The binder covers a largely acidic face of a polyketide cyclase/dehydrase from Actinomycetes, where a helix runs beside loops and strands and a few hydrophobic side chains lie among the carboxylates. It is an antibody Fv with a heavy chain (HC) and a light chain (LC), numbered sequentially along each chain. All structures and binding effects here are computed, and none has been tested experimentally.

Target sequence, possibly one domain of the protein: MTDIEIQHTFPASADTVWSWIGRTGDIASWIPAITTSRVDEDNVRHVVFADGEPARERITAFADDARTYTYTYIDGPLPLKHYESTISVTESTDGGADVRWAASFGAESAEVEAELATAISGIYSDALAELENQIGAA

Starting Fv: VH: QVQLVQSGAEVKKPGSSVKVSCKASGGSINKNGFSWVRQAPGQGLEWMGGILPRRDYTNYAQKFQGRVTITADESTSTAYMELSSLRSEDTAVYYCARAKSALLPIGPFDIWGQGTMVTVSS VL: DIQMTQSPSTLSASVGDRVTITCRASQSISDYLAWYQQKPGKAPKLLIYKASRLHSGVPSRFSGSGSGTEFTLTISSLQPDDFATYYCQQYLDYPWTFGGGTKVEIK

In silico complex, binder last:
């Protein structure tokens, strides 16, 4: 099992940042690795990655007032075991927002775990950088 | 269309090294993983290792650990595989292959180079 | 290492035949399996990935099935272009390994 955590500070307010992140079915709008996304009636998030590969996730907890949600990985191109991820938005000291995106997961071997940790951390970092750019252009 | 064009055939002596190049045309090499796969005459396919240039990440099959080095040069859109301490059983066609995944340097491999014959003989 | 065992190693068939090739993994690989076609002197070509997903541009007469340890590649009606060697490959864990190949020959 391995843990990863990505943090990003936004000049925009926590409510502004959460208005993007909390729309769990609209993540394709700000995550570069994802081309389409939707959430169905069973809280299953269906995504298609930029290479055309589908994946399914389950939203297991959502707290709008706390600006956080948690999700797990059902299946897809990444050979993950026991993936659980939480993204949360809090107010920063300067009136902006701090985002914490943290996951815990395993894989078939420690070597594959390390590669997944690198890949997923990159997806998280790229997504938060793109979100800041999109909020700034709006 | 991305194409992978490899360097030409080589004849090498035992104990020497070979460096095979793989140039991507029609696209950048930093978006996908790339692997090297070899095939001895009349034999099957054997994965040697791979690279994900965007994340500066390499991995090698244990069998080749310490003898193989895989690198990439984004400015020339070229990946390289160097195999040292060559033996006659290293005689094979060496393929570069692009992983379909932009996330990991793993199969499936959707684009392959034409192959490079490396012959190791005294 | 995850060993991949293909059967048969060689099969003879006629145009129009239904051809089935089997691949067995030494441990579960879920559905992280690909099939490739290779003609003499040429690089392999991807046919099937994720055990059953048809790669872009591959004729629909090719299909894949299976999960866990047992997988099949089926050619529903063999065409002249299909005489080649076929390889399975697992991509769940290092090292990523190939089956020994199945040569499909004209009868």
């Amino acid at each position: 099992m391995t843990d990863i955590e990505i943090q990003h500070t936004f000049p925009a307010s926590a409510d502004t940042v959460w208005s993007w992140i909390g729309r769990t079915g609209d993540i394709a709008s700000w995550i570069p690795a994802i081309t389409t996304s939707r959430v169905d009636e069973d809280n299953v998030r269906h995504v298609v990655f930029a290479d055309g590969e589908p994946a399914r996730e389950r939203i297991t907890a959502f707290a709008d007032d706390a600006r956080t949600y948690t999700y797990t990985y059902i299946d897809g191109p990444l050979p993950l075991k026991h993936y659980e991820s939480t993204i949360s938005v809090t107010e920063s000291t300067d009136g902006g927002a701090d985002v914490r995106w943290a996951a815990s997961f395993g894989a078939e071997s420690a070597e594959v775990e390390a590669e997944l940790a690198t890949a997923i951390s990159g997806i998280y970092s790229d997504a938060l950088a793109e979100l800041e750019n999109q909020i700034g252009a709006a | 269309q991305v194409q992978l064009v490899q360097s030409g055939a080589e004849v090498k002596k035992p104990g020497s090294s070979v460096k095979v190049s793989c140039k991507a045309s029609g696209g950048s090499i930093n978006k996908n993983g790339f692997s090297w796969v070899r095939q001895a005459p009349g034999q099957g396919l054997e994965w040697m290792g791979g690279i994900l240039p965007r994340r500066d990440y390499t991995n090698y099959a244990q069998k080749f650990q310490g003898r193989v080095t895989i690198t990439a040069d984004e400015s020339t859109s070229t990946a390289y595989m160097e195999l040292s301490s060559l033996r006659s059983e290293d005689t094979a066609v060496y393929y570069c292959a692009r992983a379909k995944s932009a996330l990991l340097p793993i199969g499936p491999f959707d684009i392959w180079g034409q192959g490079t014959m490396v012959t190791v003989s005294s | 290492d995850i060993q991949m065992t293909q059967s048969p190693s060689t099969l003879s068939a006629s145009v129009g035949d239904r051809v089935t090739i089997t691949c067995r993994a030494s441990q579960s690989i879920s559905d992280y399996l690909a099939w490739y076609q290779q003609k003499p002197g040429k690089a392999p070509k991807l046919l099937i990935y994720k055990a059953s997903r048809l790669h872009s541009g591959v004729p629909s007469r090719f299909s894949g099935s299976g999960s866990g340890t047992e997988f099949t590649l089926t050619i529903s009606s063999l065409q002249p272009d299909d005489f080649a060697t076929y390889y399975c490959q697992q991509y769940l864990d290092y090292p990523w390994t190939f089956g020994g190949g199945t040569k499909v020959e004209i009868k």

The first candidate combines HC Y57F and HC A102M, and it outperforms the starting design in silico. In CDR-H2, Phe57 rests against the target's Glu115 just as the tyrosine does. The visible difference is in CDR-H3, where Ala102 only grazes target Asp51, while Met102 lies against Ala50 and Asp51 and makes a backbone hydrogen bond to Asp51. Better coverage of that loop is a plausible explanation, though this pair does not separate the two effects. Both changes go into the working design.

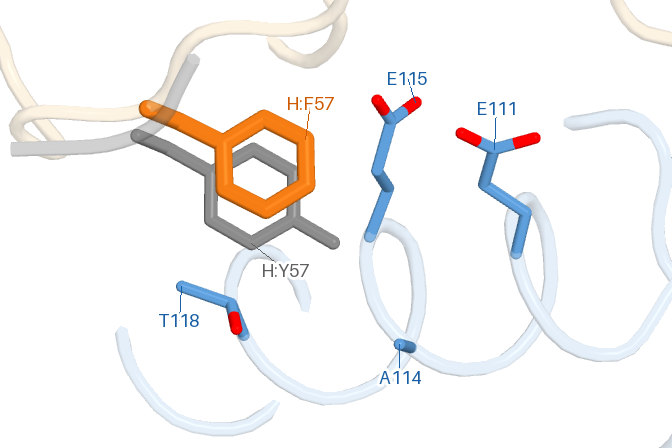
HC Y57F near Glu111, Ala114, Glu115 and Thr118, with the old side chain in gray, the new one in orange and target residues in blue. The close-ups each come from a single predicted structure, whose polar contacts are dashed; the text counts only contacts that most of the models share.

With HC G33A, HC N59S and HC S101R together, predicted affinity decreases sharply. Before the changes, Gly33 in CDR-H1 has no stable target contact, Asn59 in CDR-H2 hydrogen-bonds to target Glu111, and Ser101 in CDR-H3 brushes Asp51. The altered Fv cannot be placed reliably on the target, so there are no new contacts to interpret and no single change to blame.

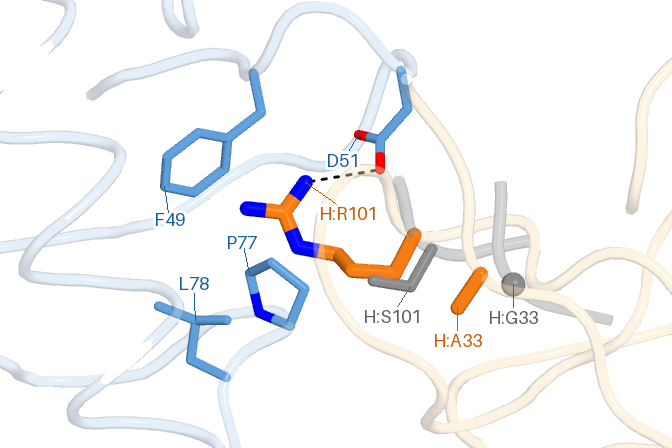
HC S101R and HC G33A, with target Phe49, Asp51, Pro77 and Leu78.

Pairing HC S101R with HC G107Y also underperforms the working design by a wide margin in silico. Again the binding geometry is uncertain. Both changes put large side chains at small CDR-H3 positions that have little or no target contact, so they may crowd or reshape the loop.

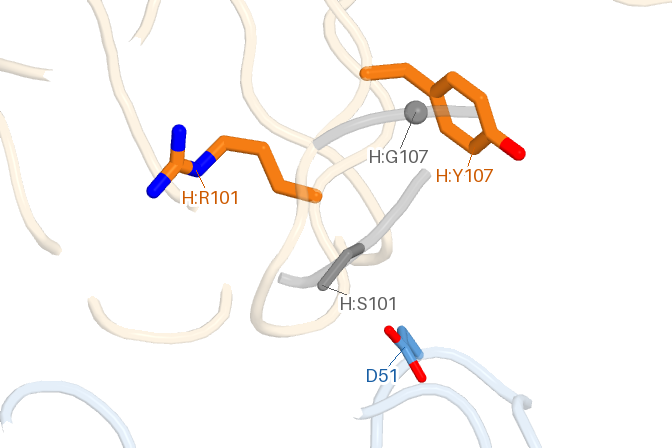
HC S101R and HC G107Y, with target Asp51.

Next comes HC P105M, and predicted affinity increases substantially. Pro105 in CDR-H3 makes no lasting contact, whereas Met105 forms a backbone hydrogen bond to Glu115 on the target helix. Proline has no backbone NH to donate, so replacing it probably lets the main chain engage the carboxylate, and may relax the loop too. The gain comes despite lost packing of HC Lys100 on Glu53, LC Tyr32 on Leu78 and LC Tyr94 on Glu115. Met105 joins the working design.

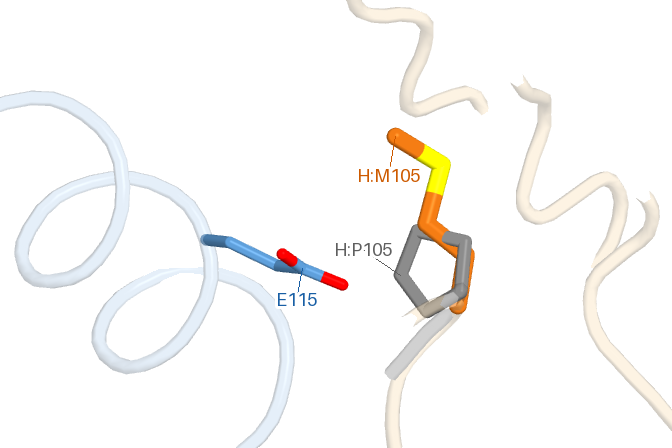
HC P105M beside target Glu115.

On its own, HC G107Y brings a large decrease in predicted affinity. Gly107 has no regular contact with the target, yet the tyrosine version yields no trustworthy complex. CDR-H3 may need either the space or the backbone freedom that glycine provides.

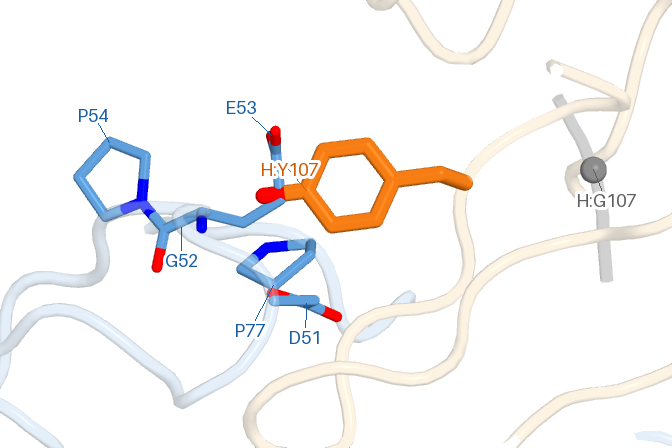
HC G107Y laid onto the earlier design's pose, near target Asp51, Gly52, Glu53, Pro54 and Pro77.

The candidate with HC F57I and LC Y32F roughly matches the working design in silico. Ile57 keeps the contact with target Glu115 and adds Thr118. In CDR-L1, Phe32 gives up the tyrosine's hydrogen bonds to the Gly76 and Leu78 backbone, but extends its packing from Pro79 to Pro77 and Leu78. The HC Asn59 bond to Glu111 also disappears. Added nonpolar contact may offset the polar losses, and neither change is kept.

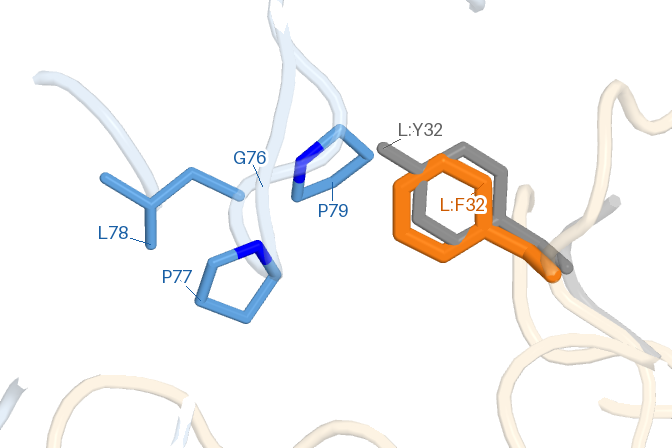
LC Y32F with target Gly76, Pro77, Leu78 and Pro79.

LC W96S leaves predicted affinity essentially unchanged. Neither side chain at this CDR-L3 position holds a contact with the target, but the heavy chain's contacts shift. HC Leu52, Lys100 and Met102 pick up packing on Glu115, Glu53 and Ala33, respectively, while the Asn59 bond to Glu111, the Met102 bond to Asp51 and the Leu103 contact with Phe49 vanish. These trades appear to cancel, and Trp96 stays.

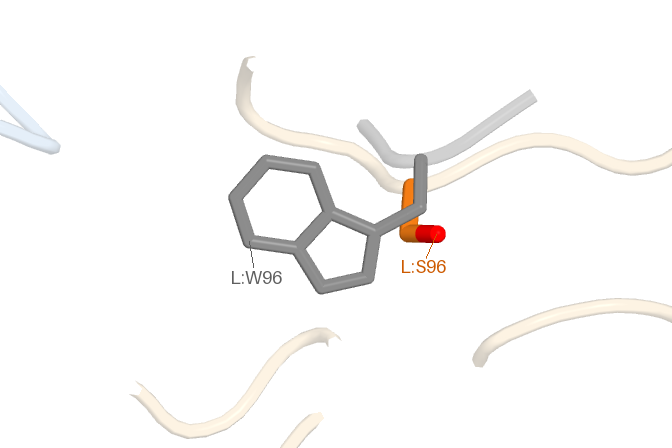
LC W96S, with no target residue close enough to be drawn.

Taken alone, HC S101R underperforms badly in silico. Where serine hardly reaches target Asp51, arginine forms a salt bridge with it and lies against Pro77. HC Arg55, Leu104 and Met105 also gain contacts along the helix. However, HC Leu103 loses Phe49 and Leu78, and HC Asn59 loses Glu111. The arginine seems to unseat Leu103 from its hydrophobic patch, a cost that an extra charge pair may not repay. That would fit the poor showing of every candidate containing it.

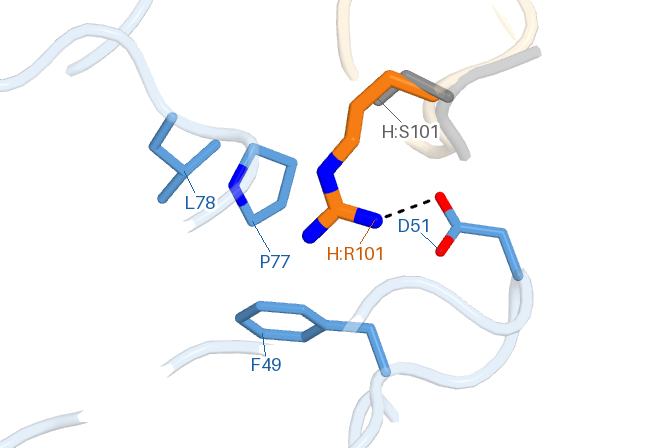
HC S101R with target Phe49, Asp51, Pro77 and Leu78.

Combining HC R54Y, HC M105H and LC D93H decreases predicted affinity steeply. In CDR-H2, Tyr54 replaces the salt bridge to target Asp126 with a hydrogen bond. His105 retains the backbone bond to Glu115 and adds another hydrogen bond and packing there. In CDR-L3, His93 still touches Glu108 but drops the bond to Ser109. Elsewhere HC Lys100 regains packing on Glu53, while HC Asn59 and LC Tyr32 lose their bonds to Glu111 and Gly76. Removing a positive charge from this acidic face could be costly, but the changes cannot be judged separately.

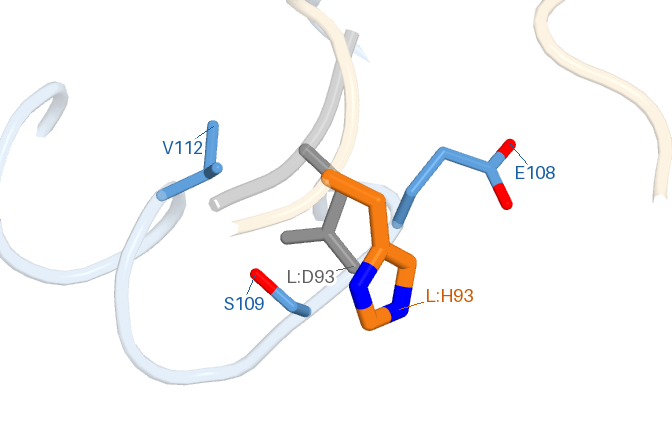
LC D93H with target Glu108, Ser109 and Val112.

The single change LC L92H underperforms in silico. Leucine and histidine both lie against target Glu108 from CDR-L3, so the contacts do not explain the result. Perhaps the more polar ring pays a desolvation cost without earning a hydrogen bond.

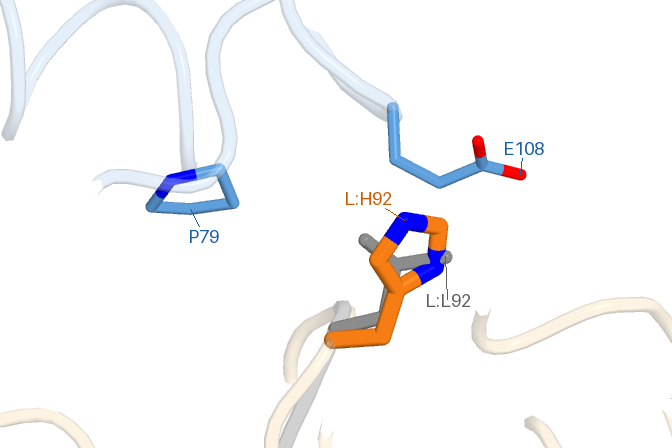
LC L92H with target Pro79 and Glu108.

Reverting with HC F57Y makes no appreciable difference to predicted affinity. Either ring sits against target Glu115, and the hydroxyl appears unimportant. This suggests that Met102 supplies the first candidate's gain, although the background now differs. The working design keeps Phe57.

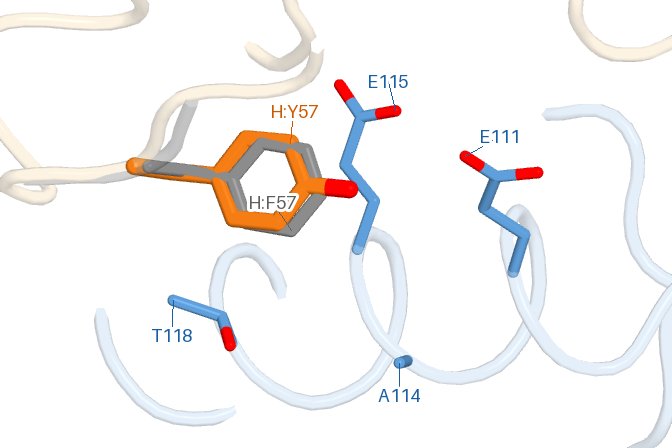
HC F57Y with target Glu111, Ala114, Glu115 and Thr118.

Predicted affinity decreases with HC R55K plus LC Y49F. In CDR-H2, Arg55 covers target Thr118 and Gly122 and forms a salt bridge with Asp126, whereas lysine retains only Thr118. Framework residue Phe49 still lies against Glu53 but lacks the hydroxyl that bonds to it. Both changes look conservative, yet each removes contacts, and either could be responsible.

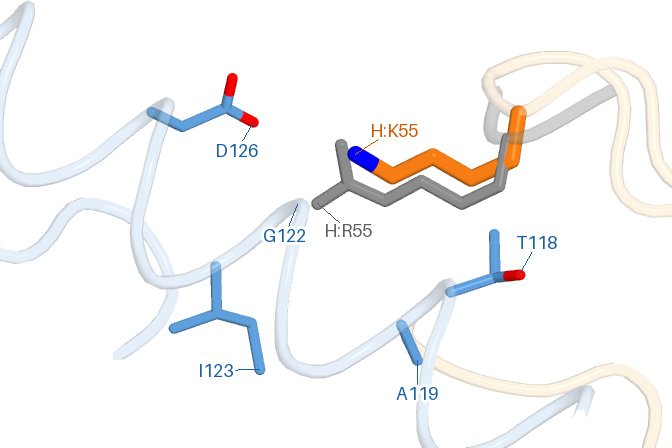
HC R55K with target Thr118, Ala119, Gly122, Ile123 and Asp126.

HC L104P underperforms the working design in silico. Proline preserves the leucine's contacts with target Leu78, Glu115 and Leu116 and adds Ala119, while HC Met105 and Ile106 gain packing on the helix. The contacts therefore offer no explanation. Proline's restricted backbone may strain this stretch of CDR-H3.

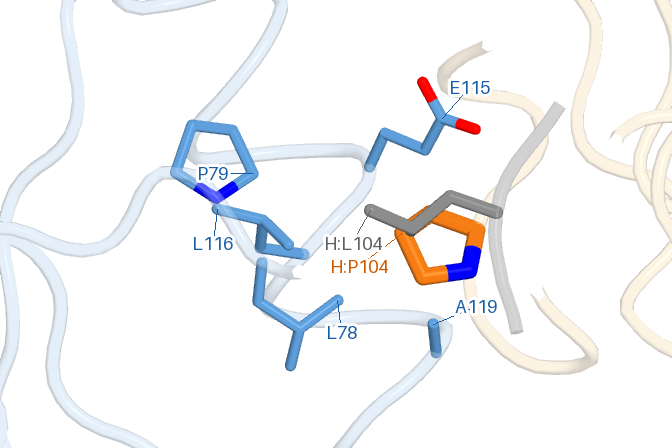
HC L104P with target Leu78, Pro79, Glu115, Leu116 and Ala119.

When HC F57Y is joined by LC R53P and LC D93P, predicted affinity decreases. Tyr57 keeps its contact with target Glu115, but neither proline engages the target. CDR-L2 loses Arg53's salt bridge to Glu53 and its packing on Pro54, and CDR-L3 loses Asp93's contacts with Glu108 and Ser109. LC Tyr32 also loses its bond to Gly76, while LC Leu92 gains Pro79. Since F57Y is neutral alone, one or both prolines are the likely cause.

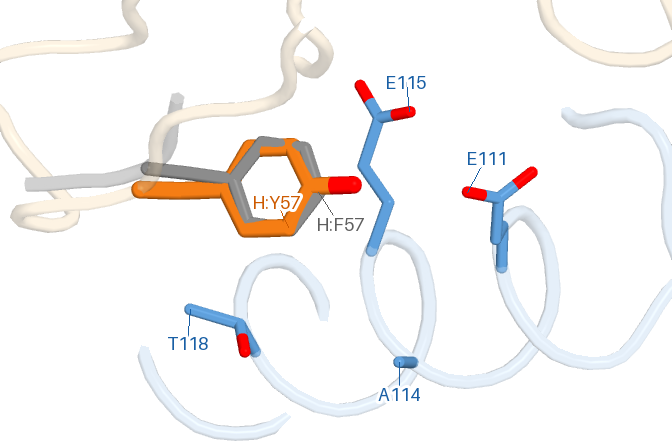
HC F57Y with target Glu111, Ala114, Glu115 and Thr118.

The candidate carrying HC R55Y, HC L104V and LC L92W outperforms the working design in silico. Tyr55 covers target Thr118 and Gly122 without the salt bridge to Asp126, so that bridge is dispensable in this combination. Val104 holds Leu78 and Glu115 but releases Leu116. Trp92 extends beyond the leucine's contact with Glu108 to reach Pro79 and Lys81, and also hydrogen-bonds to Glu108. HC Met105 and Ile106 gain packing on Glu115, as does LC Tyr32 on Pro77. The broad indole with its NH donor is an appealing explanation, but none of these changes is isolated. All three enter the working design.

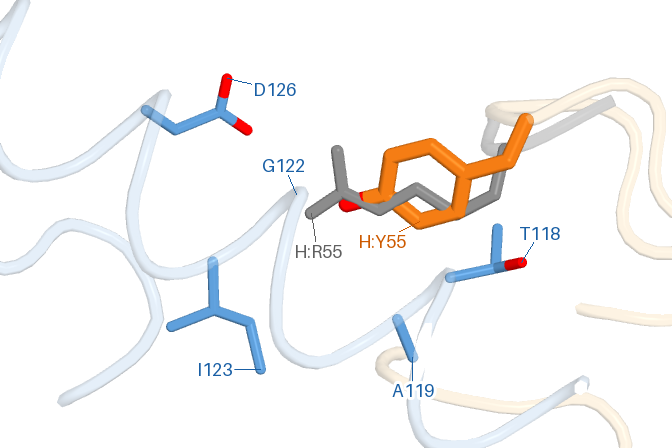
HC R55Y with target Thr118, Ala119, Gly122, Ile123 and Asp126.

LC Y32I together with LC R53V produces a large decrease in predicted affinity. Ile32 loses all of the tyrosine's packing and backbone hydrogen bonds along the target's Gly76 to Pro79 loop, and Val53 loses Glu53 and Pro54. LC Lys50 gains packing on Gly76, while HC Met105 loses packing on Glu115. These shorter, branched side chains probably cannot reach their partners, although their individual costs are unknown.

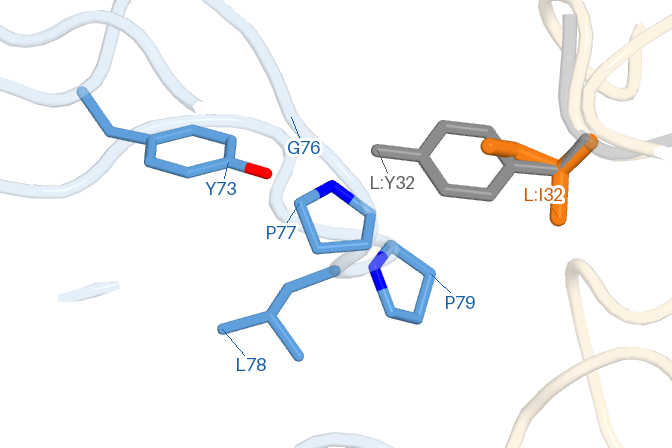
LC Y32I with target Tyr73, Gly76, Pro77, Leu78 and Pro79.

The best design overall carries HC R55Y, Y57F, A102M, L104V and P105M with LC L92W. It far outperforms the start in silico, and its interface is modelled with confidence.

Final Fv: VH: QVQLVQSGAEVKKPGSSVKVSCKASGGSINKNGFSWVRQAPGQGLEWMGGILPRYDFTNYAQKFQGRVTITADESTSTAYMELSSLRSEDTAVYYCARAKSMLVMIGPFDIWGQGTMVTVSS VL: DIQMTQSPSTLSASVGDRVTITCRASQSISDYLAWYQQKPGKAPKLLIYKASRLHSGVPSRFSGSGSGTEFTLTISSLQPDDFATYYCQQYWDYPWTFGGGTKVEIK

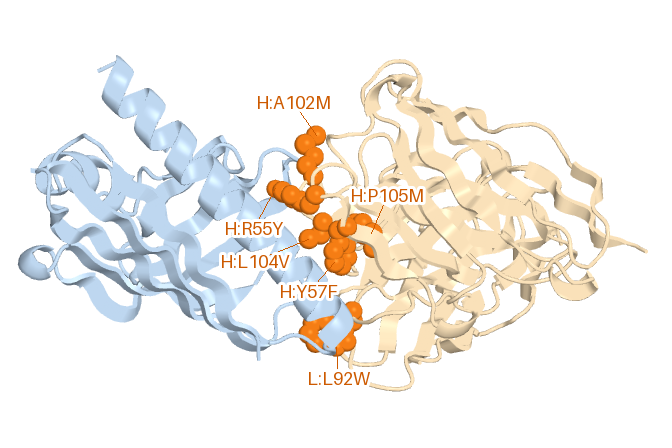
The whole final complex, with the target in pale blue, the binder in pale orange and side chains that differ from the start as orange spheres.

For this target, the predictions favor a largely hydrophobic CDR-H3. HC Met102 covers target Ala50 and Asp51, HC Leu103 sits on Phe49, Leu78 and Ile123, and leucine or valine at HC 104 meets Leu78 and Glu115. The clearest single gain is methionine in place of proline at HC 105, with its backbone bonded to Glu115.

Around that core, the favored design uses aromatics: HC Tyr55 and Phe57 along the helix, LC Tyr32 on the Gly76 to Pro79 loop, LC Trp92 by Pro79, Lys81 and Glu108, and LC Tyr94 by Glu111, Val112 and Glu115. It also keeps HC Arg54 paired with Asp126, and HC Lys100 and LC Arg53 with Glu53, though none of these charges is tested alone.

The predictions argue against arginine at HC 101, tyrosine at HC 107, proline at HC 104 and histidine at LC 92, and less directly against stripping the contacts of LC 32 and LC 53. Even on this acidic surface, a new salt bridge is predicted to be a poor trade when the hydrophobic core loses contact.